Nanobody variants against a DUF3841 protein

The target is a DUF3841 domain-containing protein from Bacillales, or possibly one domain of it.

Target sequence: MGTFWTIQSIEKWQEVKDIGYLTGAYDYVWPEFIEPYQWMVQQMKSRIKDCNQEDAPIWLWTERPDLRRSGHLGKGERGVLLKVDIDDKRVLLSDFQAWHFVLDGTYCNVEAKEDSELNLSSESIQRSWEKIFDLNYLYNHPEWGDCVIQGVTCNVFLHEITLEKEFISR

The site combines helices, strands and loops. It offers aromatic side chains, including W30, F33, W59, W61 and F96, alongside charged ones such as E32, R69 and D104.

The binder is a 118-residue nanobody whose framework carries three loops, CDR1, CDR2 and CDR3. Numbering is sequential along each chain and follows no antibody scheme.

Starting nanobody: EVQLVESGGGLVQPGGSLTLSCAASGSIFRRPLMAWYRQAPGKKRELVAGILGSGRAYYADSVKGRFTISRDNAKNSVYLQMNSLRAEDTAVYYCAVETYGGDATWHWGQGTLVTVSS

The two are predicted to dock like this:
């Protein structure tokens, strides 16, 4: 069992209470991010037991987020901090900074190599994205620096969720 | 910390053009996601355009074909070229940059007012 957090709009939270579970949805994912998100879903399917859905990932914080920081939602938007208690094996962890290579569709260049030194085939690029999950490698790599840990999971049932706090996004 | 320096807002007639600029400095990612948001009176802040470190861009439907986002990675700067401006584009425009730290959040500029009026 692990404890995680997610931030959702108050409207999304009402939907979760109505239907009994939290899902990710592609409706709000920018078209340019759909392919990267689908790649993450395939990684979840291969790495998380019993994760077989096609919904978008549910994004999780591994430490309680600081609600005083700006940008969690739109400025002035009402939101909820939800605590999620689920088995650690249901969560796929990655480095937030490295995830941006996947969003960008570019080689995950942890080694800070020049482009001429990289194998930039489509297959090599996609294989390089798997580095985002190798947190021990990234954390210990002299060229990378500190990791910012994020998690993804499949659907979360309402009984696994505790409303921790309502807030106004800054 | 992160510092954002915005410029380019002002008053313009319908059909006119403006260029917004924003430079980010301080504790930021090597190739941060950067964006422009806007907020009209009485409305929620909305994403206008975003741009990845590679230069790959995305736009809200309401501005596609009229606005162009671009970036200069050497300067950590983002630009919004706004053409064919309409009254409904009147808003405070905010530069946003992702930050590196304990919480992965956006940092916002103070905003720059764009008024489209005859």
């Amino acid at each position: 069992m692990g404890t995680f957090w997610t931030i959702q709009s108050i409207e999304k939270w009402q939907e979760v209470k109505d239907i009994g579970y939290l899902t990710g949805a592609y409706d709000y994912v920018w078209p340019e991010f759909i392919e990267p998100y689908q790649w993450m879903v395939q990684q979840m399917k291969s790495r998380i037991k019993d994760c077989n859905q096609e919904d978008a990932p549910i994004w999780l914080w591994t430490e309680r987020p600081d609600l005083r920081r700006s940008g969690h939602l739109g400025k002035g938007e009402r939101g909820v901090l939800l605590k999620v208690d689920i088995d650690d094996k249901r969560v796929l962890l990655s480095d937030f900074q490295a995830w941006h290579f996947v969003l960008d569709g570019t080689y995950c260049n942890v080694e800070a190599k020049e482009d001429s030194e990289l194998n930039l085939s489509s297959e090599s690029i996609q294989r390089s994205w798997e580095k985002i999950f190798d947190l021990n490698y990234l954390y210990n790599h002299p060229e990378w620096g500190d990791c910012v840990i994020q998690g993804v999971t499949c659907n979360v049932f309402l009984h696994e969720i505790t409303l921790e706090k309502e807030f106004i996004s800054r | 910390e992160v510092q954002l320096v915005e410029s380019g807002g002002g008053l313009v007639q319908p059909g006119g053009s403006l260029t917004l600029s924003c430079a980010a400095s301080g504790s930021i990612f090597r190739r941060p996601l950067m964006a422009w948001y806007r907020q009209a009176p009485g409305k929620k802040r909305e994403l206008v355009a975003g741009i990845l470190g590679s230069g790959r861009a995305y736009y809200a439907d309401s501005v596609k074909g009229r606005f162009t986002i671009s970036r200069d990675n050497a300067k950590n700067s983002v630009y919004l070229q706004m053409n064919s401006l309409r009254a409904e584009d009147t808003a405070v425009y905010y530069c946003a940059v992702e930050t590196y730290g304990g919480d992965a959040t956006w940092h916002w500029g103070q905003g720059t007012l764009v008024t489209v009026s005859s």

Every structure here is computed, and every effect comes from comparing predicted interfaces, not from measurement. Each mutant is built on and judged against the incumbent, the best design so far.

Mutant 1. We begin with R31N, and predicted binding improves. In CDR1, R31 forms a salt bridge with target D104, whereas asparagine finds no lasting partner. Elsewhere, the backbone of binder G102 gains a hydrogen bond to target Y37, and binder R45 no longer sits near the like charge of target K75. The benefit may therefore be indirect. This mutant becomes the incumbent.

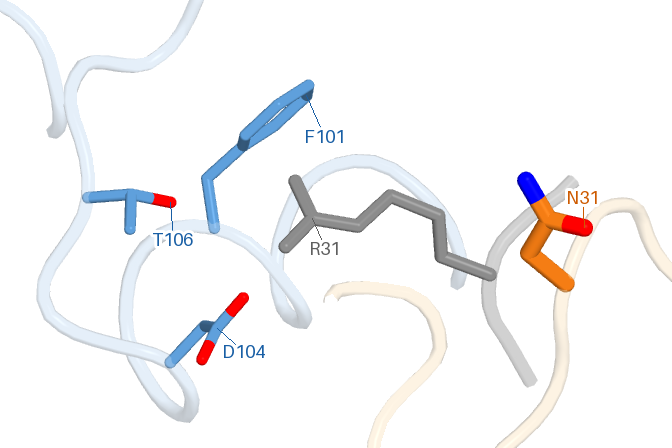
R31N near target F101, D104 and T106, with the old side chain in gray, the new one in orange and target residues in blue. These views use one predicted model apiece and draw its polar contacts as dashes; the discussion ignores those that don't recur across predictions.

Mutant 2. The binder is modified through E98K and G102W, and its predicted affinity falls steeply. In CDR3, E98 lies against target F96 and hydrogen-bonds to target H100, while the G102 backbone bonds to target Y37 and Q150. The mutant cannot be placed reliably on the target. Charge reversal, added bulk or both could be responsible, and neither edit is kept.

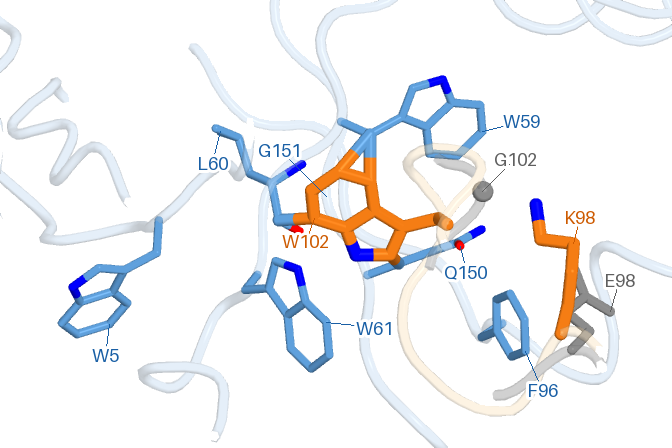
G102W and E98K, with target W59, W61, F96 and Q150.

Mutant 3. Think of S54K as a large downgrade to modelled binding. The small hydroxyl of S54, in CDR2, hydrogen-bonds to target D104. With lysine, no trustworthy arrangement of the complex emerges. A positive charge might seem to suit an aspartate, but a long side chain probably cannot reproduce this close-range bond. Serine stays.

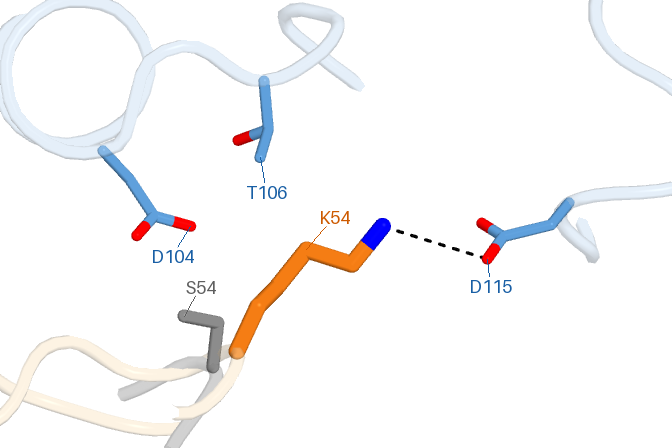
S54K beside target D104, T106 and D115.

Mutant 4. The consequence of W106K is greatly strengthened predicted binding. This CDR3 position gives up its contact with target W30 but keeps a backbone hydrogen bond to target G71. The nanobody shifts, so that its T99 meets target F96 and its Y100 reaches target F33 and W99. Removing the bulky ring plausibly lets the loop settle better. The edit is carried forward.

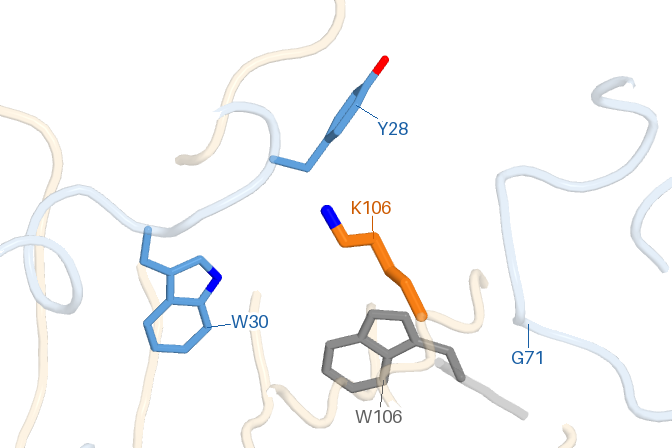
W106K with target Y28, W30 and G71.

Mutant 5. Next comes the reversal N31R, and predicted binding worsens sharply. Binder N31 has no stable contact to lose, yet with arginine the binding mode becomes uncertain. The direction agrees with mutant 1, although the contacts do not explain it. The incumbent stands.

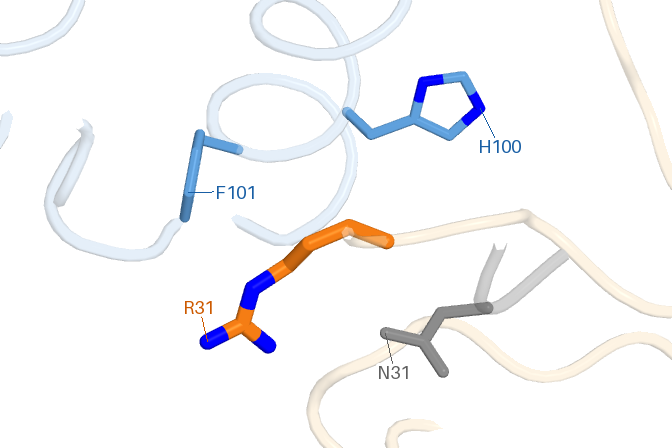
N31R near target H100 and F101.

Mutant 6. CDR2 is altered through L52F, and expected affinity falls. Leucine rests against target F33 and D104, and phenylalanine adds target L103. However, binder L33 and A35 lose touch with target W30, and binder E1 loses its hydrogen bond to target S70. In this background, the local gain seems outweighed by losses elsewhere, and the mutant is set aside.

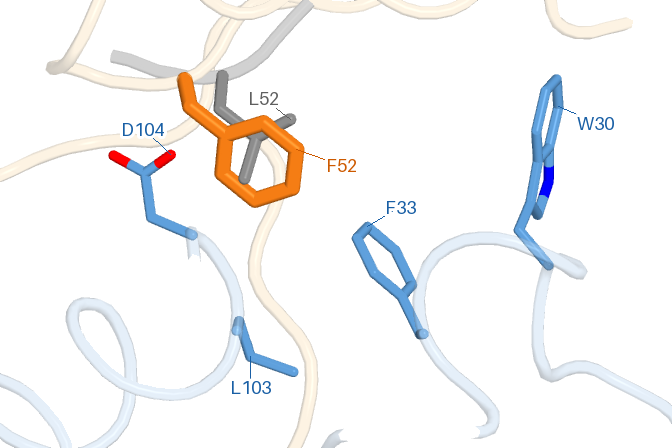
L52F among target W30, F33, L103 and D104.

Mutant 7. Regard D103W as a severe setback for predicted binding. In CDR3, D103 sits against target W61 and F96 and forms a salt bridge with target R69. The mutant's placement is too uncertain to read contacts from. Tryptophan removes the charge and adds a large ring system, which may simply not fit here. The edit is dropped.

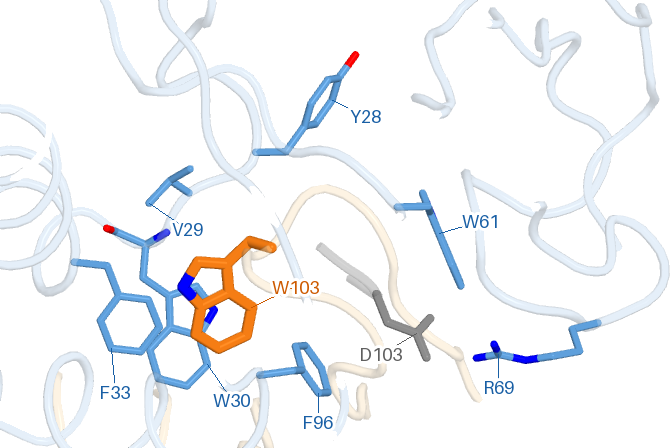
D103W, with the mutant laid onto the earlier design's pose, among target W30, W61, R69 and F96.

Mutant 8. The result of M34F with Y58I is stronger computed binding. Position 34, in CDR1, only grazes target W30 before and after. In CDR2, isoleucine keeps tyrosine's contact with target E32 and trades target P31 for W30, a suitable partner for a nonpolar side chain. The backbone of binder G53 also gains a hydrogen bond to target D104. Neither edit can be credited alone, and both enter the incumbent.

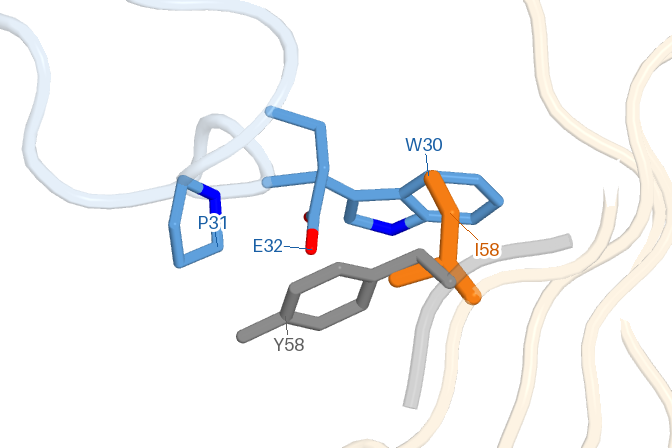
Y58I with target W30, P31 and E32.

Mutant 9. Here we consider N31R, L52F, G53Y and G102A together, and predicted binding improves. Binder R31 now lies against target F101, and F52 trades target W30 for L103, while Y53 loses glycine's backbone bond to target D104. Binder A102 keeps the backbone bonds to target W61 and Q150 and adds packing against W59, L60 and W61. Its methyl group is a plausible source of the gain, but nothing isolates it. All four edits are kept, including two that lost as single edits, which suggests that context matters.

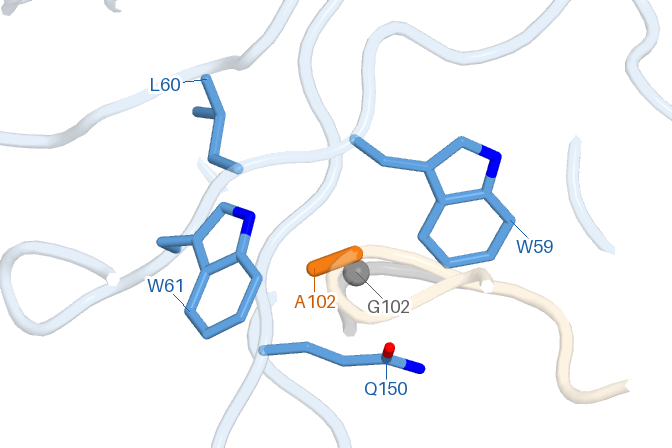
G102A with target W59, L60, W61 and Q150.

Mutant 10. CDR3 is modified through D103L and T105S, and predicted affinity holds about steady. Leucine forfeits the salt bridge to target R69 but retains target W61 and F96 and adds V148. Serine touches target G71 as threonine does. New nonpolar contact may offset the lost charge pair, so that salt bridge appears replaceable. Without a clear gain, the incumbent remains.

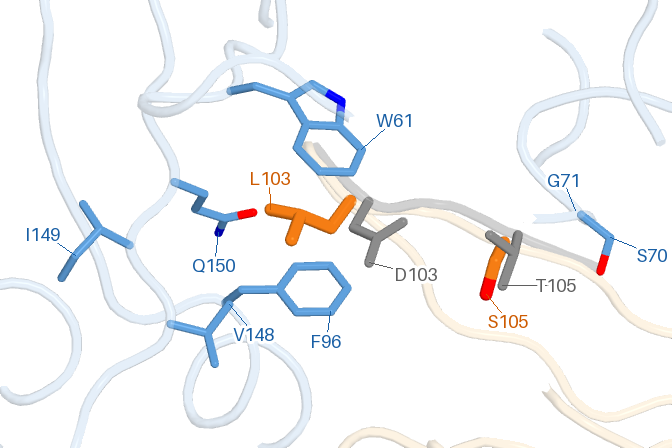
D103L and T105S with target W61, G71, F96 and V148.

Mutant 11. Think of F29S with Y100R as a major downgrade to expected binding. In CDR1, F29 presses against target F96 and Q97, whereas serine hardly reaches the surface. In CDR3, Y100 contacts target Y28, F33 and L103, whereas arginine turns to target W61 and the I149 backbone. Lost aromatic packing is the likely cost, though each edit's share is unknown. Both are discarded.

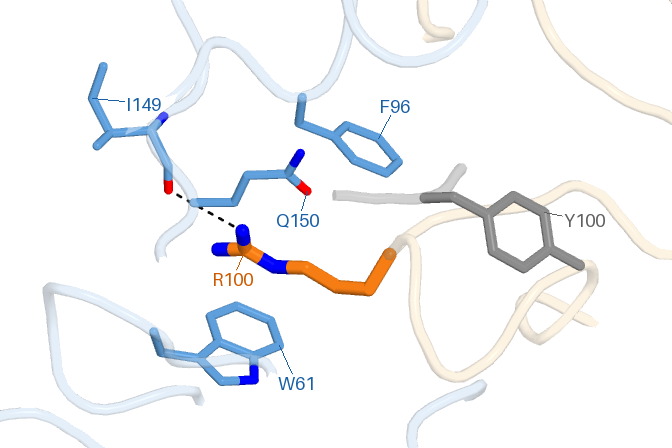
Y100R, with the old binder laid onto the new pose, near target W61, F96 and I149.

Mutant 12. The consequence of A102Q is weakened predicted binding. Glutamine preserves the backbone bonds to target W61 and Q150, but its packing leaves target W59 and takes in Q150. Binder Y100 also loses target Y28, and binder H107 no longer rests against target S70. The longer side chain may nudge CDR3 out of its fit, and alanine stays.

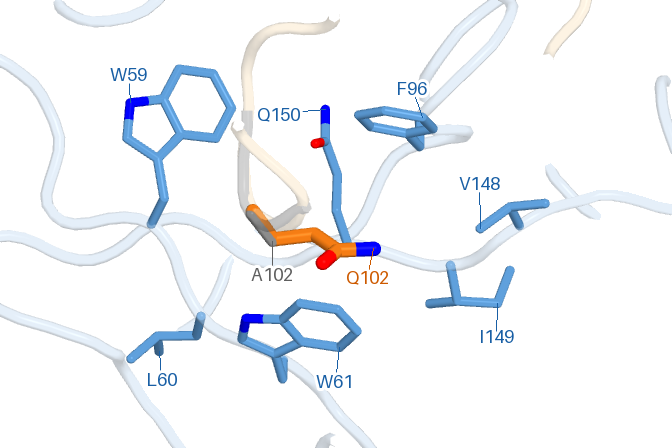
A102Q among target W59, L60, W61 and Q150.

Mutant 13. Now take F52L, S54R, R56K and Y59W, all in CDR2: modelled binding worsens. Binder S54 and R56 both bond to target D104. Their replacements form salt bridges elsewhere, R54 with target D115 and E117, and K56 with target E32. Binder L52 exchanges target L103 for W30, and position 59 has no steady partner either way. The new charge pairs, including one from binder R31 to target D104, apparently do not make up for the losses. The incumbent is unchanged.

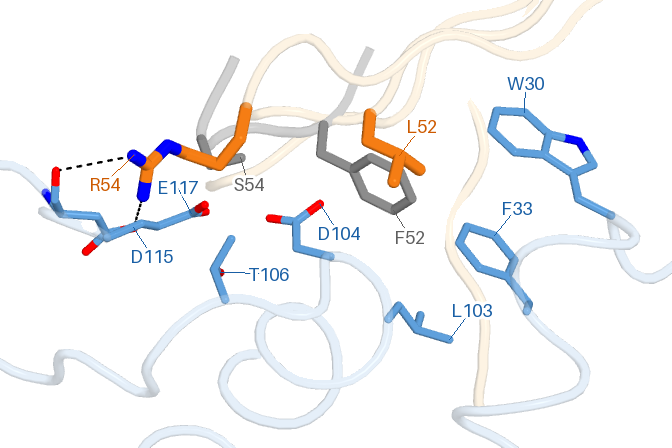
F52L and S54R with target W30, F33, D104, D115 and E117.

Mutant 14. The binder is changed through Y100S and D103G, and computed affinity falls. Serine touches target W61 in place of tyrosine's partners Y28, F33 and L103. Glycine only brushes target W59, giving up W61, F96 and R69. The nanobody shifts, and its A102 loses the backbone bond to target Q150. These small residues probably leave the site underfilled, and neither is retained.

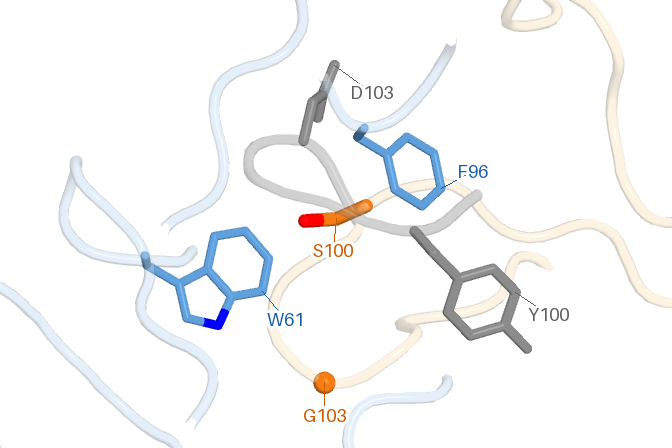
Y100S and D103G, with the old binder laid onto the new pose, beside target W61 and F96.

Mutant 15. Count L33F, F52W, R56Y and E98R together as a step down in predicted binding. Binder positions 33 and 52 keep their partners, and position 98 remains marginal to the interface. Tyrosine at 56 lies against target E32, giving up arginine's salt bridge to target D104 and its bonds to the L103 and D104 backbone. That loss is a reasonable suspect, though the other edits may contribute. None is kept.

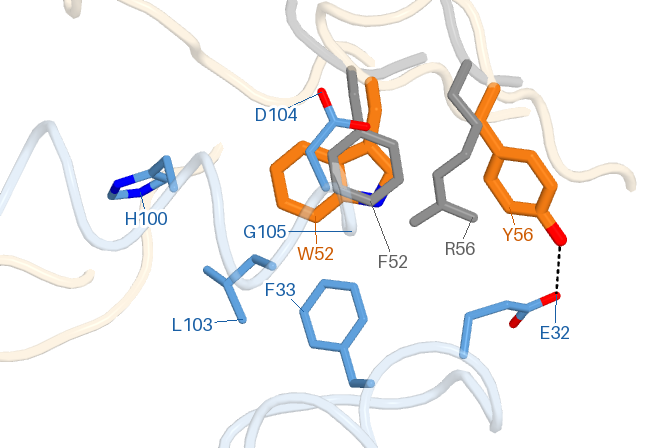
F52W and R56Y with target E32, F33, L103 and D104.

The best design overall is mutant 9, which is predicted to bind far better than the start. It carries M34F, L52F, G53Y, Y58I, G102A and W106K, with position 31 back at its original arginine.

Final nanobody: EVQLVESGGGLVQPGGSLTLSCAASGSIFRRPLFAWYRQAPGKKRELVAGIFYSGRAIYADSVKGRFTISRDNAKNSVYLQMNSLRAEDTAVYYCAVETYGADATKHWGQGTLVTVSS

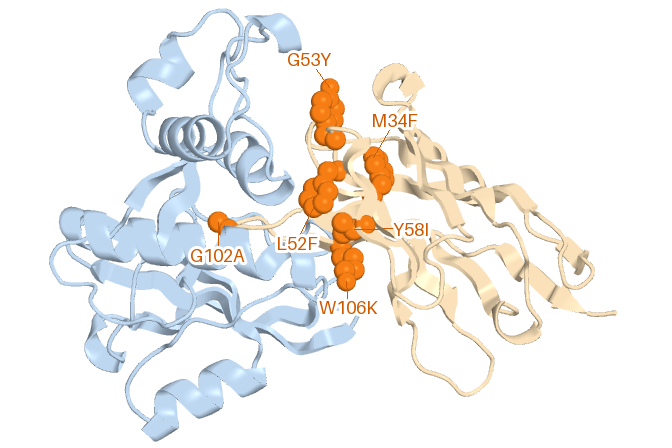
The whole final complex, with the target in pale blue, the binder in pale orange and side chains that differ from the start as orange spheres.

What does this target want from a binder? The predictions favor nonpolar cover for its aromatic surface: binder F29 against target F96, binder Y100 against target Y28, F33 and L103, and binder L33, L47 and I58 around target W30. In CDR3 they favor a small residue at 102, with its backbone bonded to target W61 and Q150, a medium-sized one such as aspartate or leucine at 103, and lysine over tryptophan at 106. Around target D104 they favor a hydrophobic side chain at binder position 52, a short hydrogen-bonding serine at 54 and arginine at 56.

The predictions disfavor long basic side chains at 54, large ones at 102, tryptophan at 103, and combinations that strip the rings from 29 or 100. Preferences at 31 and 52 appear to depend on the surrounding sequence, so edits there are best judged in the design that will carry them.